Student: The target is the transcriptional regulator MraZ, from Pseudomonadota: MFRGISNLNVDTKGRIAIPSRYRESIQQSASGQMVVTVDHTDHCLLVYAMDEWINVERTLMRLPNMNRSVRNMQRLVLGHASEVELDSQGRIRLSPPLREYAGIEKASVLVGQANKFELWDEGTWLAQRDSWIAEAQANLETDDVLSQVSL

The starting design is a 77-residue minibinder: SPFSASELESMMAMAERRFDSLERELEEAKREIRRARRRGDSRALRSAQRRRKAIFAALRALVPIYMALFDELEEYQ

Folding the sequences together gives this model.
């Protein structure tokens, strides 16, 4: 189960280092094999260990009553899926099309979401987080958000 | 398409059964990995890990085949 938020940088070769606290689990369950794809709703990437991605694929293949809209969403998610593997330093490579989709240049945020990660451009993440906070707190101030991110 | 709708449906059902069979093989490979770790048997562990990787590859290869069959069948509707 993946929990937590991590600030990461994408290197000049398009790689991110998966936080060390997750690496042993991914090596044990999937031999370091992972899949990166797009989220069809938000402009972020979805990152799965291969064993969990197989579960996602099974679910997609067994959906009863697939309609055209659901099928097109599946084509986008499956069509952008890129198989990657943890290297000896725990890094995975993000292809240029995937980085472009998410608007990721360098500063990024990895968000644990139980069975997967979401990977966001940092600027996009902060703007989205400010939006959620503003909805919950009618008088959200920008300075409060910036001080909270440092926690 | 050179195939009838009935033939495509039969091929899709076969792909689903193959996926299920590969998933059962995957669970066997996972059990072999756990046993090899408990015994400290490095050779058995590496062999079982290679088998799991091969099964992952087979499962991954099957999905685009299934989706292509589904797309072909959709043209009859």
């Amino acid at each position: 189960m993946f929990r937590g938020i991590s600030n990461l940088n994408v290197d000049t070769k398009g790689r991110i280092a998966i936080p060390s606290r997750y690496r042993e689990s991914i090596q044990q369950s999937a031999s370091g094999q992972m899949v990166v794809t797009v989220d069809h709703t938000d402009h972020c990437l979805l990152v799965y260990a291969m064993d969990e991605w197989i579960n996602v694929e099974r679910t997609l293949m067994r959906l009863p009553n697939m309609n055209r809209s659901v099928r097109n969403m599946q084509r986008l998610v499956l069509g952008h899926a890129s198989e990657v593997e943890l290297d000896s330093q725990g890094r995975i490579r993000l292809s240029p099309p995937l980085r472009e989709y998410a608007g990721i240049e360098k500063a990024s945020v990895l968000v644990g979401q139980a069975n997967k990660f979401e990977l966001w451009d940092e600027g996009t993440w902060l703007a989205q987080r400010d939006s959620w906070i503003a909805e919950a707190q009618a008088n959200l101030e920008t300075d409060d958000v910036l001080s909270q991110v440092s926690l | 398409s050179p195939f009838s709708a009935s033939e495509l449906e039969s091929m899709m059902a076969m792909a689903e059964r193959r996926f299920d069979s590969l998933e059962r093989e995957l669970e066997e490979a996972k059990r072999e990995i756990r046993r090899a770790r408990r015994r400290g048997d490095s050779r058995a562990l590496r062999s079982a890990q290679r088998r799991r990787k091969a099964i992952f590859a087979a499962l991954r290869a099957l999905v685009p085949i299934y989706m292509a069959l589904f797309d072909e069948l959709e043209e009859y509707q």

What is the site like?

Tutor: It is mostly helical, with hydrophobic target residues such as Ile54, Met61 and Leu78 near the positively charged Arg58, Arg62, Arg71 and Arg75. The binder lays its second helix along this surface, with some contacts from its first. All structures and outcomes here come from a computational model, so they are plausible predictions that no experiment has checked.

Student: What happens with Arg52Glu and Lys53Gln in the binder's second helix?

Tutor: That candidate is predicted to bind more weakly. Arg52 hydrogen-bonds to the backbone of target Gln28 and Ser29 and to Ser31, whereas glutamate keeps only the Ser31 bond. Gln53 gives up lysine's salt bridge to target Glu85. Either loss could matter.

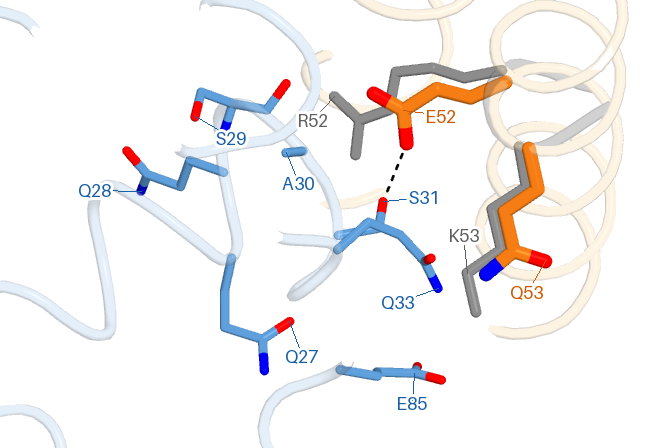
Arg52Glu and Lys53Gln near target Gln28, Ser29, Ser31 and Glu85, with old side chains gray, new ones orange and target residues blue. Here and below, any dashes link polar atoms that lie close in one sampled model; the discussion ignores those that don't recur across predictions.

Student: And Glu23Pro with Phe70Gly?

Tutor: These are expected to reduce affinity sharply, and the model finds no reliable bound arrangement. Glu23 normally pairs with target Arg58, and Phe70 rests on target Met66 and Arg71. Proline and glycine both tend to destabilize helices, so the fold itself may suffer.

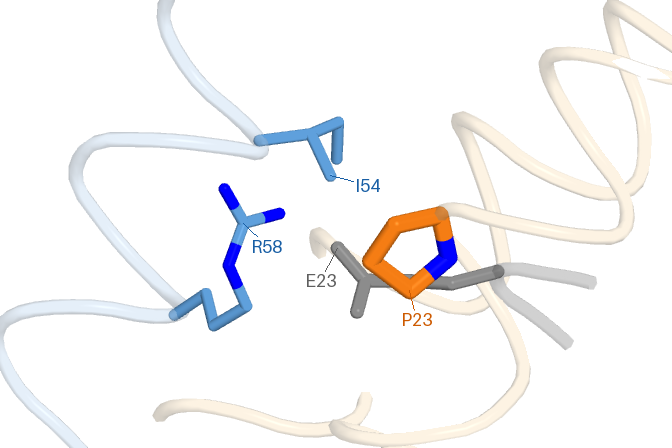
Glu23Pro, overlaid on the earlier design's pose, beside target Ile54 and Arg58.

Student: How about Asp20Trp, Phe70Tyr and Asp71Glu?

Tutor: The candidate ranks far lower, with its placement uncertain. Tryptophan cannot replace Asp20's salt bridge to target Arg62, and a longer acid at 71 might fit target Arg71 and Arg75 poorly. Tyrosine adds a hydroxyl near target Met66. The effects cannot be separated here.

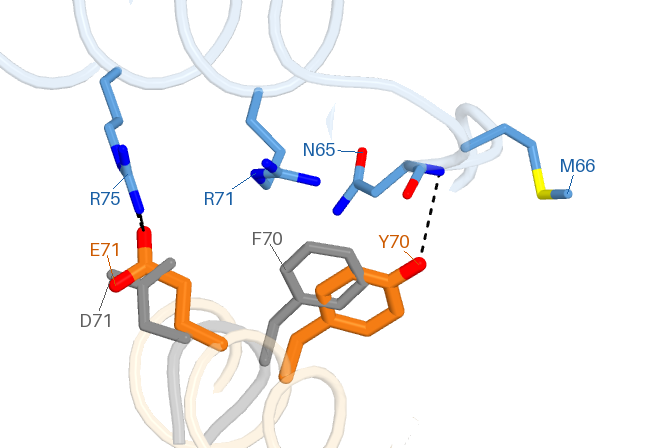
Phe70Tyr and Asp71Glu near target Met66, Arg71 and Arg75.

Student: What do Phe56Tyr and Leu59Val do?

Tutor: They are predicted to weaken binding greatly, leaving no trustworthy pose. Phe56 nestles among target Ala30, Met50, Asp51 and Ile54, and Leu59 also touches Ile54. The added hydroxyl may lack room, or the shorter valine may leave a gap.

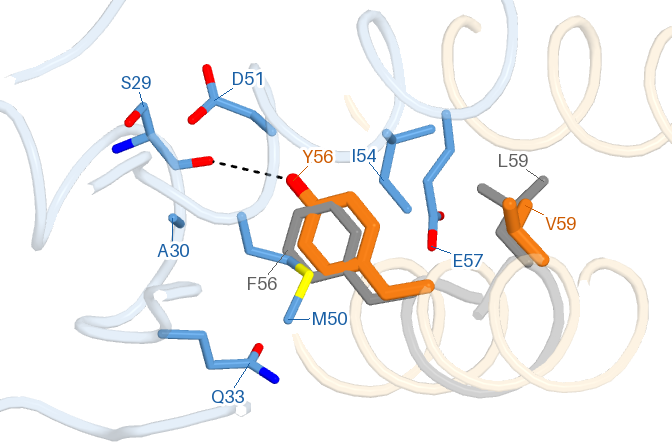
Phe56Tyr and Leu59Val with target Ala30, Met50, Asp51 and Ile54.

Student: What about Val63Trp alone?

Tutor: It is predicted to be very damaging. Val63 sits midway along the interface against target Glu57. The model cannot place this candidate with confidence, but a large double ring plausibly crowds that spot.

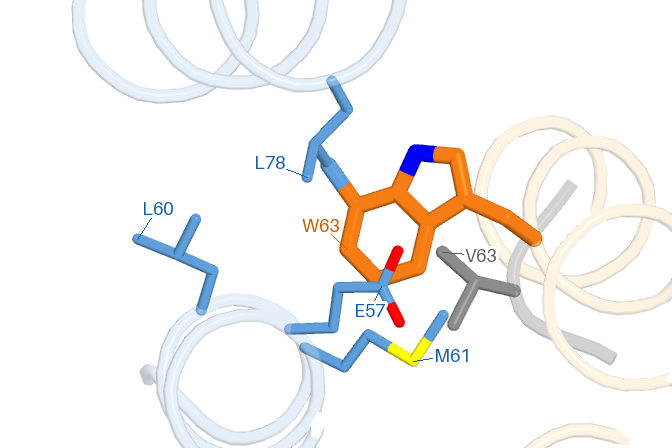
Val63Trp among target Glu57, Leu60, Met61 and Leu78.

Student: Suppose we combine Arg52Tyr, Phe70Leu and Asp71Glu.

Tutor: That ranks much lower, without a dependable pose. Tyrosine is unlikely to reproduce Arg52's hydrogen bonds around target Gln28 and Ser29, and leucine offers target Met66 less surface. Asp71Glu has now appeared in two poorly ranked candidates, though never alone.

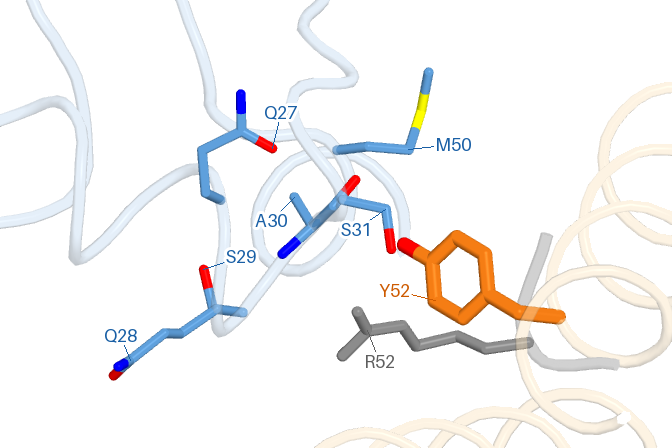
Arg52Tyr beside target Gln28, Ser29, Ala30 and Ser31.

Student: What does Glu23Ser do in the first helix?

Tutor: It is predicted to be tolerated, with essentially no change in rank. The salt bridge to target Arg58 disappears and serine only grazes that residue, so the bridge seems dispensable. Its loss therefore hardly explains the earlier proline and glycine result. The starting sequence remains the working design.

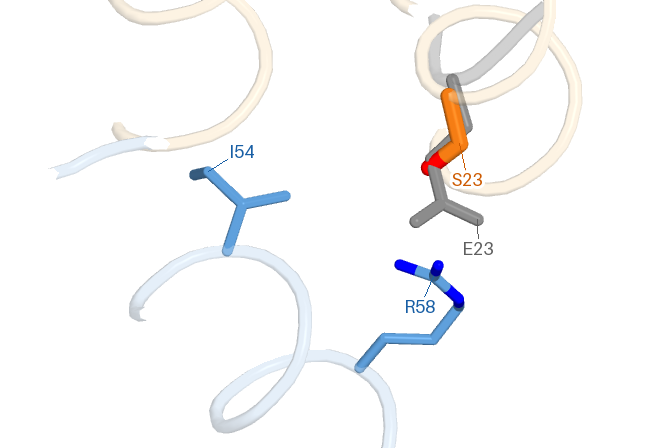
Glu23Ser near target Ile54 and Arg58.

Student: And Phe19Val, one turn away?

Tutor: Valine is expected to reduce affinity. Phenylalanine lies against target Arg58 and Met61, but valine reaches only Arg58, which suggests that length matters here. Farther off, the binder's Lys53 also loses its bridge to target Glu85.

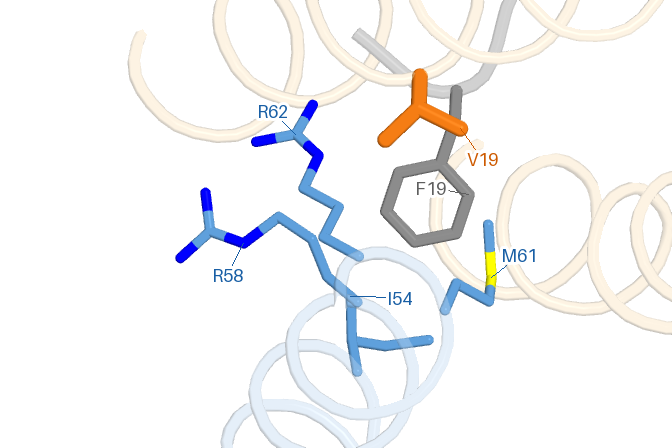
Phe19Val with target Ile54, Arg58, Met61 and Arg62.

Student: What about Phe19Met?

Tutor: This one is predicted to strengthen binding, and it becomes the working design. Methionine is long and flexible, and keeps contact with both target Arg58 and Met61. The binder's Asp20 gains a bridge to Arg58, while its Tyr66 loses a hydrogen bond to the Met61 backbone. That trade does not clearly explain the gain.

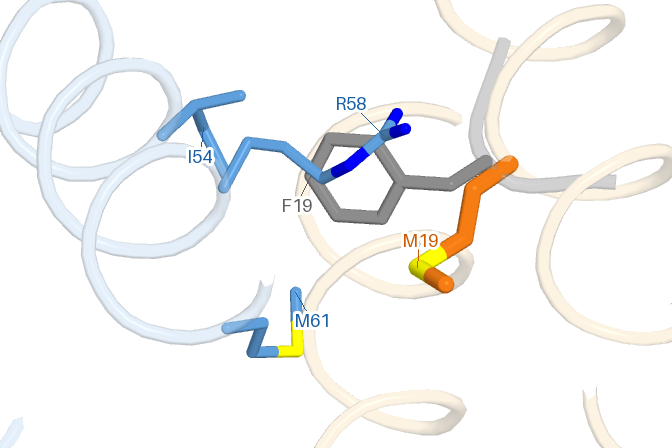
Phe19Met against target Ile54, Arg58 and Met61.

Student: With Met19 in place, how do Phe56Ile and Met67Leu fare?

Tutor: They rank far lower, and no convincing complex emerges. Isoleucine probably cannot fill the space Phe56 occupies between target Ala30, Met50 and Ile54. Leucine also changes the shape offered to target Leu78, so either mutation may be responsible.

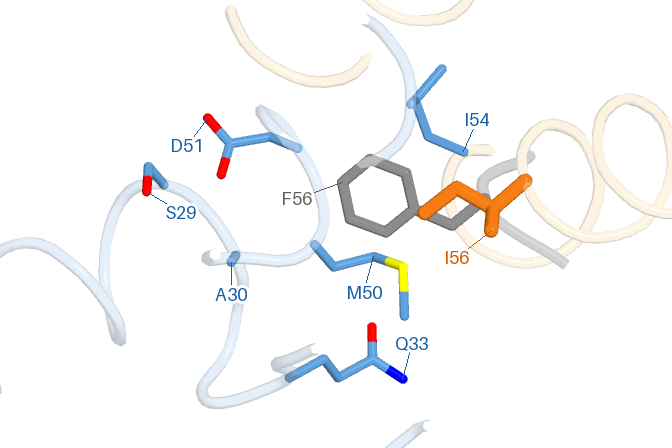
Phe56Ile among target Ala30, Gln33, Met50, Asp51 and Ile54.

Student: And Asp20Trp with Arg37Tyr?

Tutor: The pair is predicted to weaken binding severely. Asp20's bridges to target Arg58 and Arg62 vanish, as does Arg37's hydrogen bond to the backbone of target Gln28. Neither new ring finds a lasting contact, and the binder's Met19 slips off Arg58. These spots appear to suit charged side chains better.

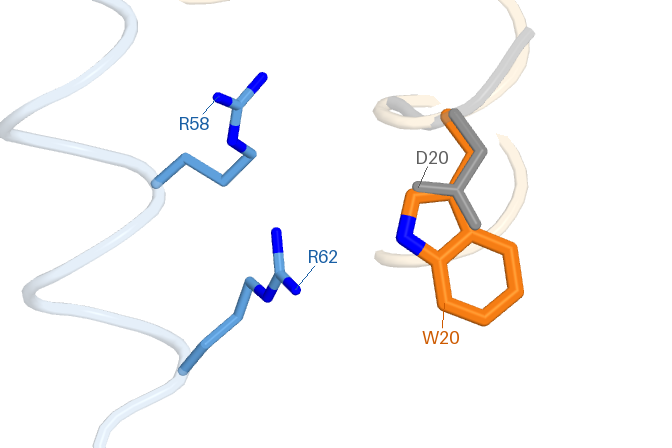
Asp20Trp near target Arg58 and Arg62.

Student: What comes of Met67Phe and Glu74Tyr?

Tutor: Together they are expected to enhance affinity, and both join the working design. Met67 touches only target Leu78, whereas phenylalanine also reaches target Met61, Arg71 and Gln74. Tyr74 gives up a salt bridge to target Arg71 and merely brushes Arg68, and the binder's Asp20 loses target Arg62. Fuller packing at 67 is the likelier source of the gain, though it is not tested alone.

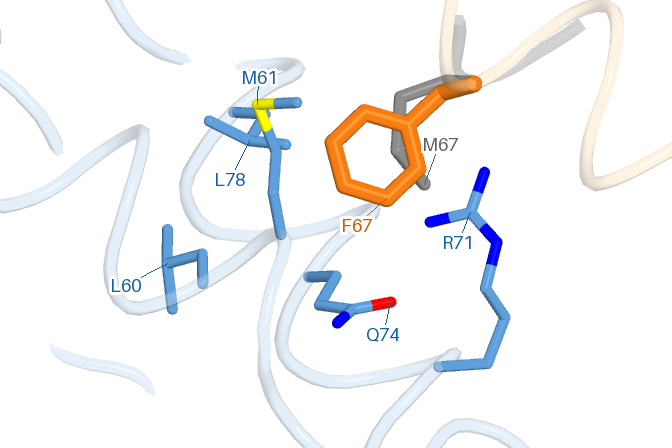
Met67Phe among target Leu60, Met61, Arg71, Gln74 and Leu78.

Student: What about Val63Thr and Ala68Asp?

Tutor: The candidate is predicted to bind much more weakly. Thr63 hydrogen-bonds to target Glu57 and touches Met61, but loses valine's contact with target Leu78. Asp68 forms a bridge to target Arg75 where alanine had no regular partner. New polar contacts may not repay the cost of shedding water in a partly hydrophobic site.

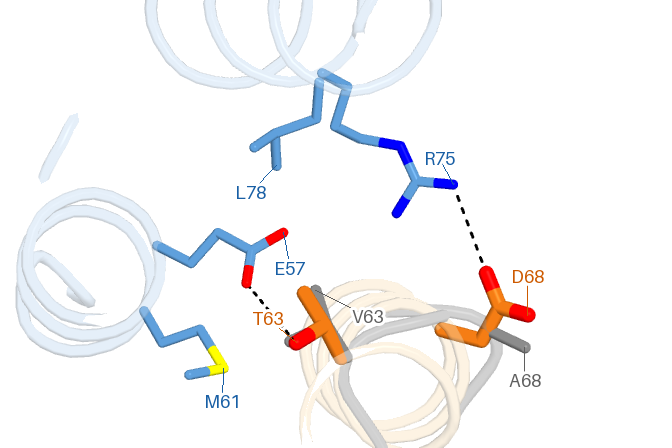
Val63Thr and Ala68Asp with target Glu57, Met61, Arg75 and Leu78.

Student: How do Ser6Glu and Arg52Phe compare?

Tutor: They rank far below the working design, with no settled pose. Ser6 makes no persistent target contact, so suspicion falls on position 52, where phenylalanine's ring cannot supply arginine's hydrogen bonds to target Gln28, Ser29 and Ser31.

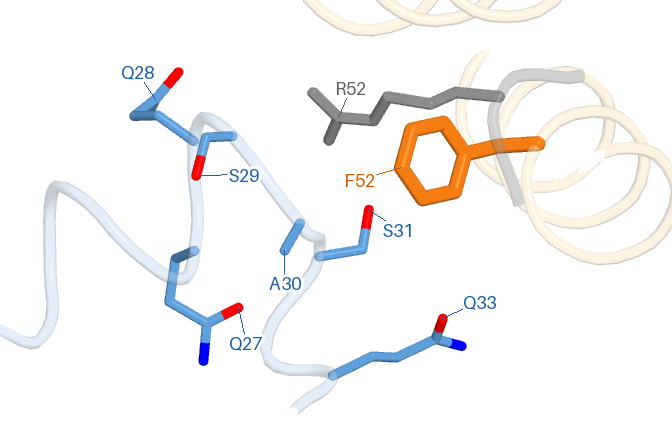
Arg52Phe beside target Gln28, Ser29, Ala30 and Ser31.

Student: And Glu16Asp, Tyr66Phe and Phe70Tyr together?

Tutor: Predicted binding is about unchanged, so they are not carried forward. Asp16 bridges to target Arg58, which glutamate scarcely meets, and Phe66 still rests on target Met61. Tyr70 trades contact with target Asn65 for packing and a backbone hydrogen bond at target Met66. Tyrosine can evidently be accommodated at 70, but the extra contacts bring no net benefit.

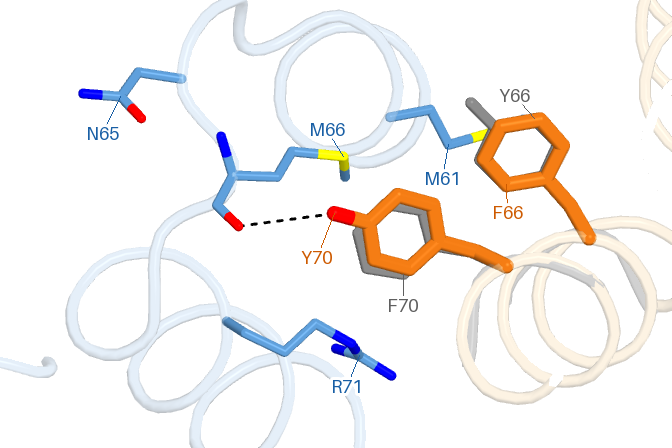
Phe70Tyr and Tyr66Phe near target Met61, Asn65, Met66 and Arg71.

Student: What does Val63Thr do by itself?

Tutor: It is expected to reduce affinity drastically, and the pose becomes unreliable. Thus the earlier drop with threonine needs no help from Ala68Asp. Threonine is about valine's size, so its hydroxyl is probably unwelcome beside target Leu78. Taken with tryptophan, this suggests that 63 should be both compact and nonpolar.

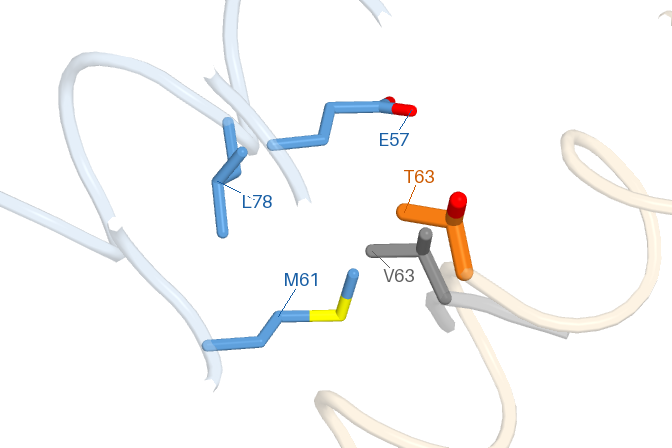
Val63Thr with target Glu57, Met61 and Leu78.

Student: What about Asp20Glu, Phe67Leu and Tyr74His?

Tutor: That combination is predicted to be highly damaging. Leu67 retains only target Leu78 from the ring's broad footprint. Glu20 loses the bridge to target Arg58, and the binder's Asp71 loses its bridge to target Arg71. His74 hydrogen-bonds to that same arginine, and the binder's Glu16 picks up target Arg58 and Arg62, apparently without compensating. The result fits a need for bulk at 67, without proving it.

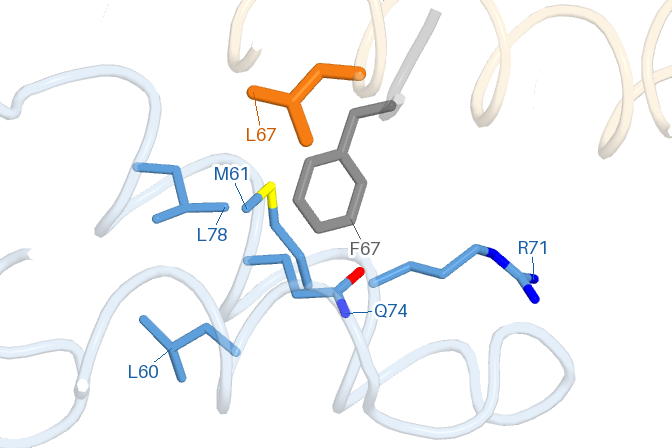
Phe67Leu among target Leu60, Met61, Arg71, Gln74 and Leu78.

Student: And Glu16Gln, Met19Phe and Phe70Leu?

Tutor: This candidate is predicted to bind more tightly and becomes the working design. Gln16 can donate a hydrogen bond to the backbone of target Met61, which a charged glutamate cannot. The restored Phe19 covers target Ile54 as well as Arg58 and Met61, while Leu70 keeps target Asn65 but leaves Arg71. The binder's Tyr66 regains its bond to Met61, Phe67 reaches target Leu60, and Asp20 switches from target Arg58 to Arg62.

No single mutation can take the credit. Methionine outranked phenylalanine at 19 earlier, and Leu70 featured in a poorly ranked candidate, so their value may depend on the rest of the sequence.

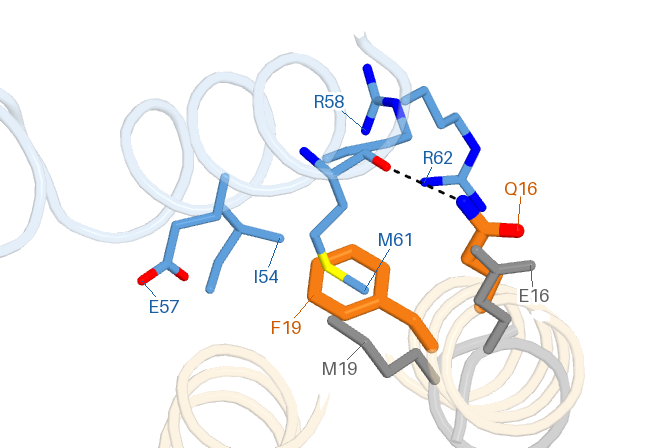
Met19Phe and Glu16Gln with target Ile54, Arg58, Met61 and Arg62.

Student: Which design is best overall?

Tutor: That last one, whose sequence is: SPFSASELESMMAMAQRRFDSLERELEEAKREIRRARRRGDSRALRSAQRRRKAIFAALRALVPIYFALLDELYEYQ

It differs from the start by Glu16Gln, Met67Phe, Phe70Leu and Glu74Tyr, and it ranks far higher, with a confidently predicted interface. Its Tyr74 now hydrogen-bonds to the backbone of target Met66 and Asn67, and its Leu73 and Gln77 also lie against Met66.

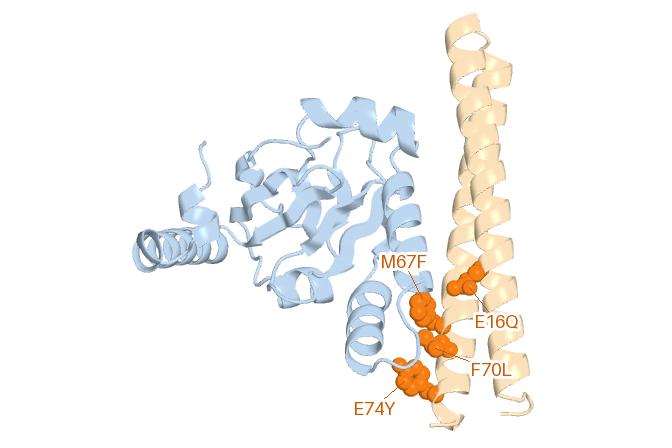
The whole final complex, with the target pale blue, the binder pale orange and side chains that differ from the start as orange spheres.

Student: So what does this target want from a binder?

Tutor: The predictions favor a nonpolar face on the binder's second helix: Phe56 against target Met50 and Ile54, a compact valine at 63 beside target Glu57 and Leu78, and a broad phenylalanine at 67 spanning target Met61 to Leu78. On the first helix, position 19 suits methionine or phenylalanine, either of which reaches target Met61. Position 70 appears more permissive, accommodating phenylalanine, tyrosine or leucine.

Around that core, they favor Arg52 for the target backbone at Gln28 and Ser29, and aspartates at 20 and 71 facing the target's arginines. Gln16 and Tyr74 add backbone hydrogen bonds. Most of these preferences come from combined mutations, so they are less certain than those at 19 and 63.

The predictions argue against bulk or polarity at 63, a short side chain at 19 and, more tentatively, replacing Arg52 or Phe56, tryptophan at 20, and proline or glycine within the helices. They also give little reason to pursue salt bridges at the expense of close nonpolar packing.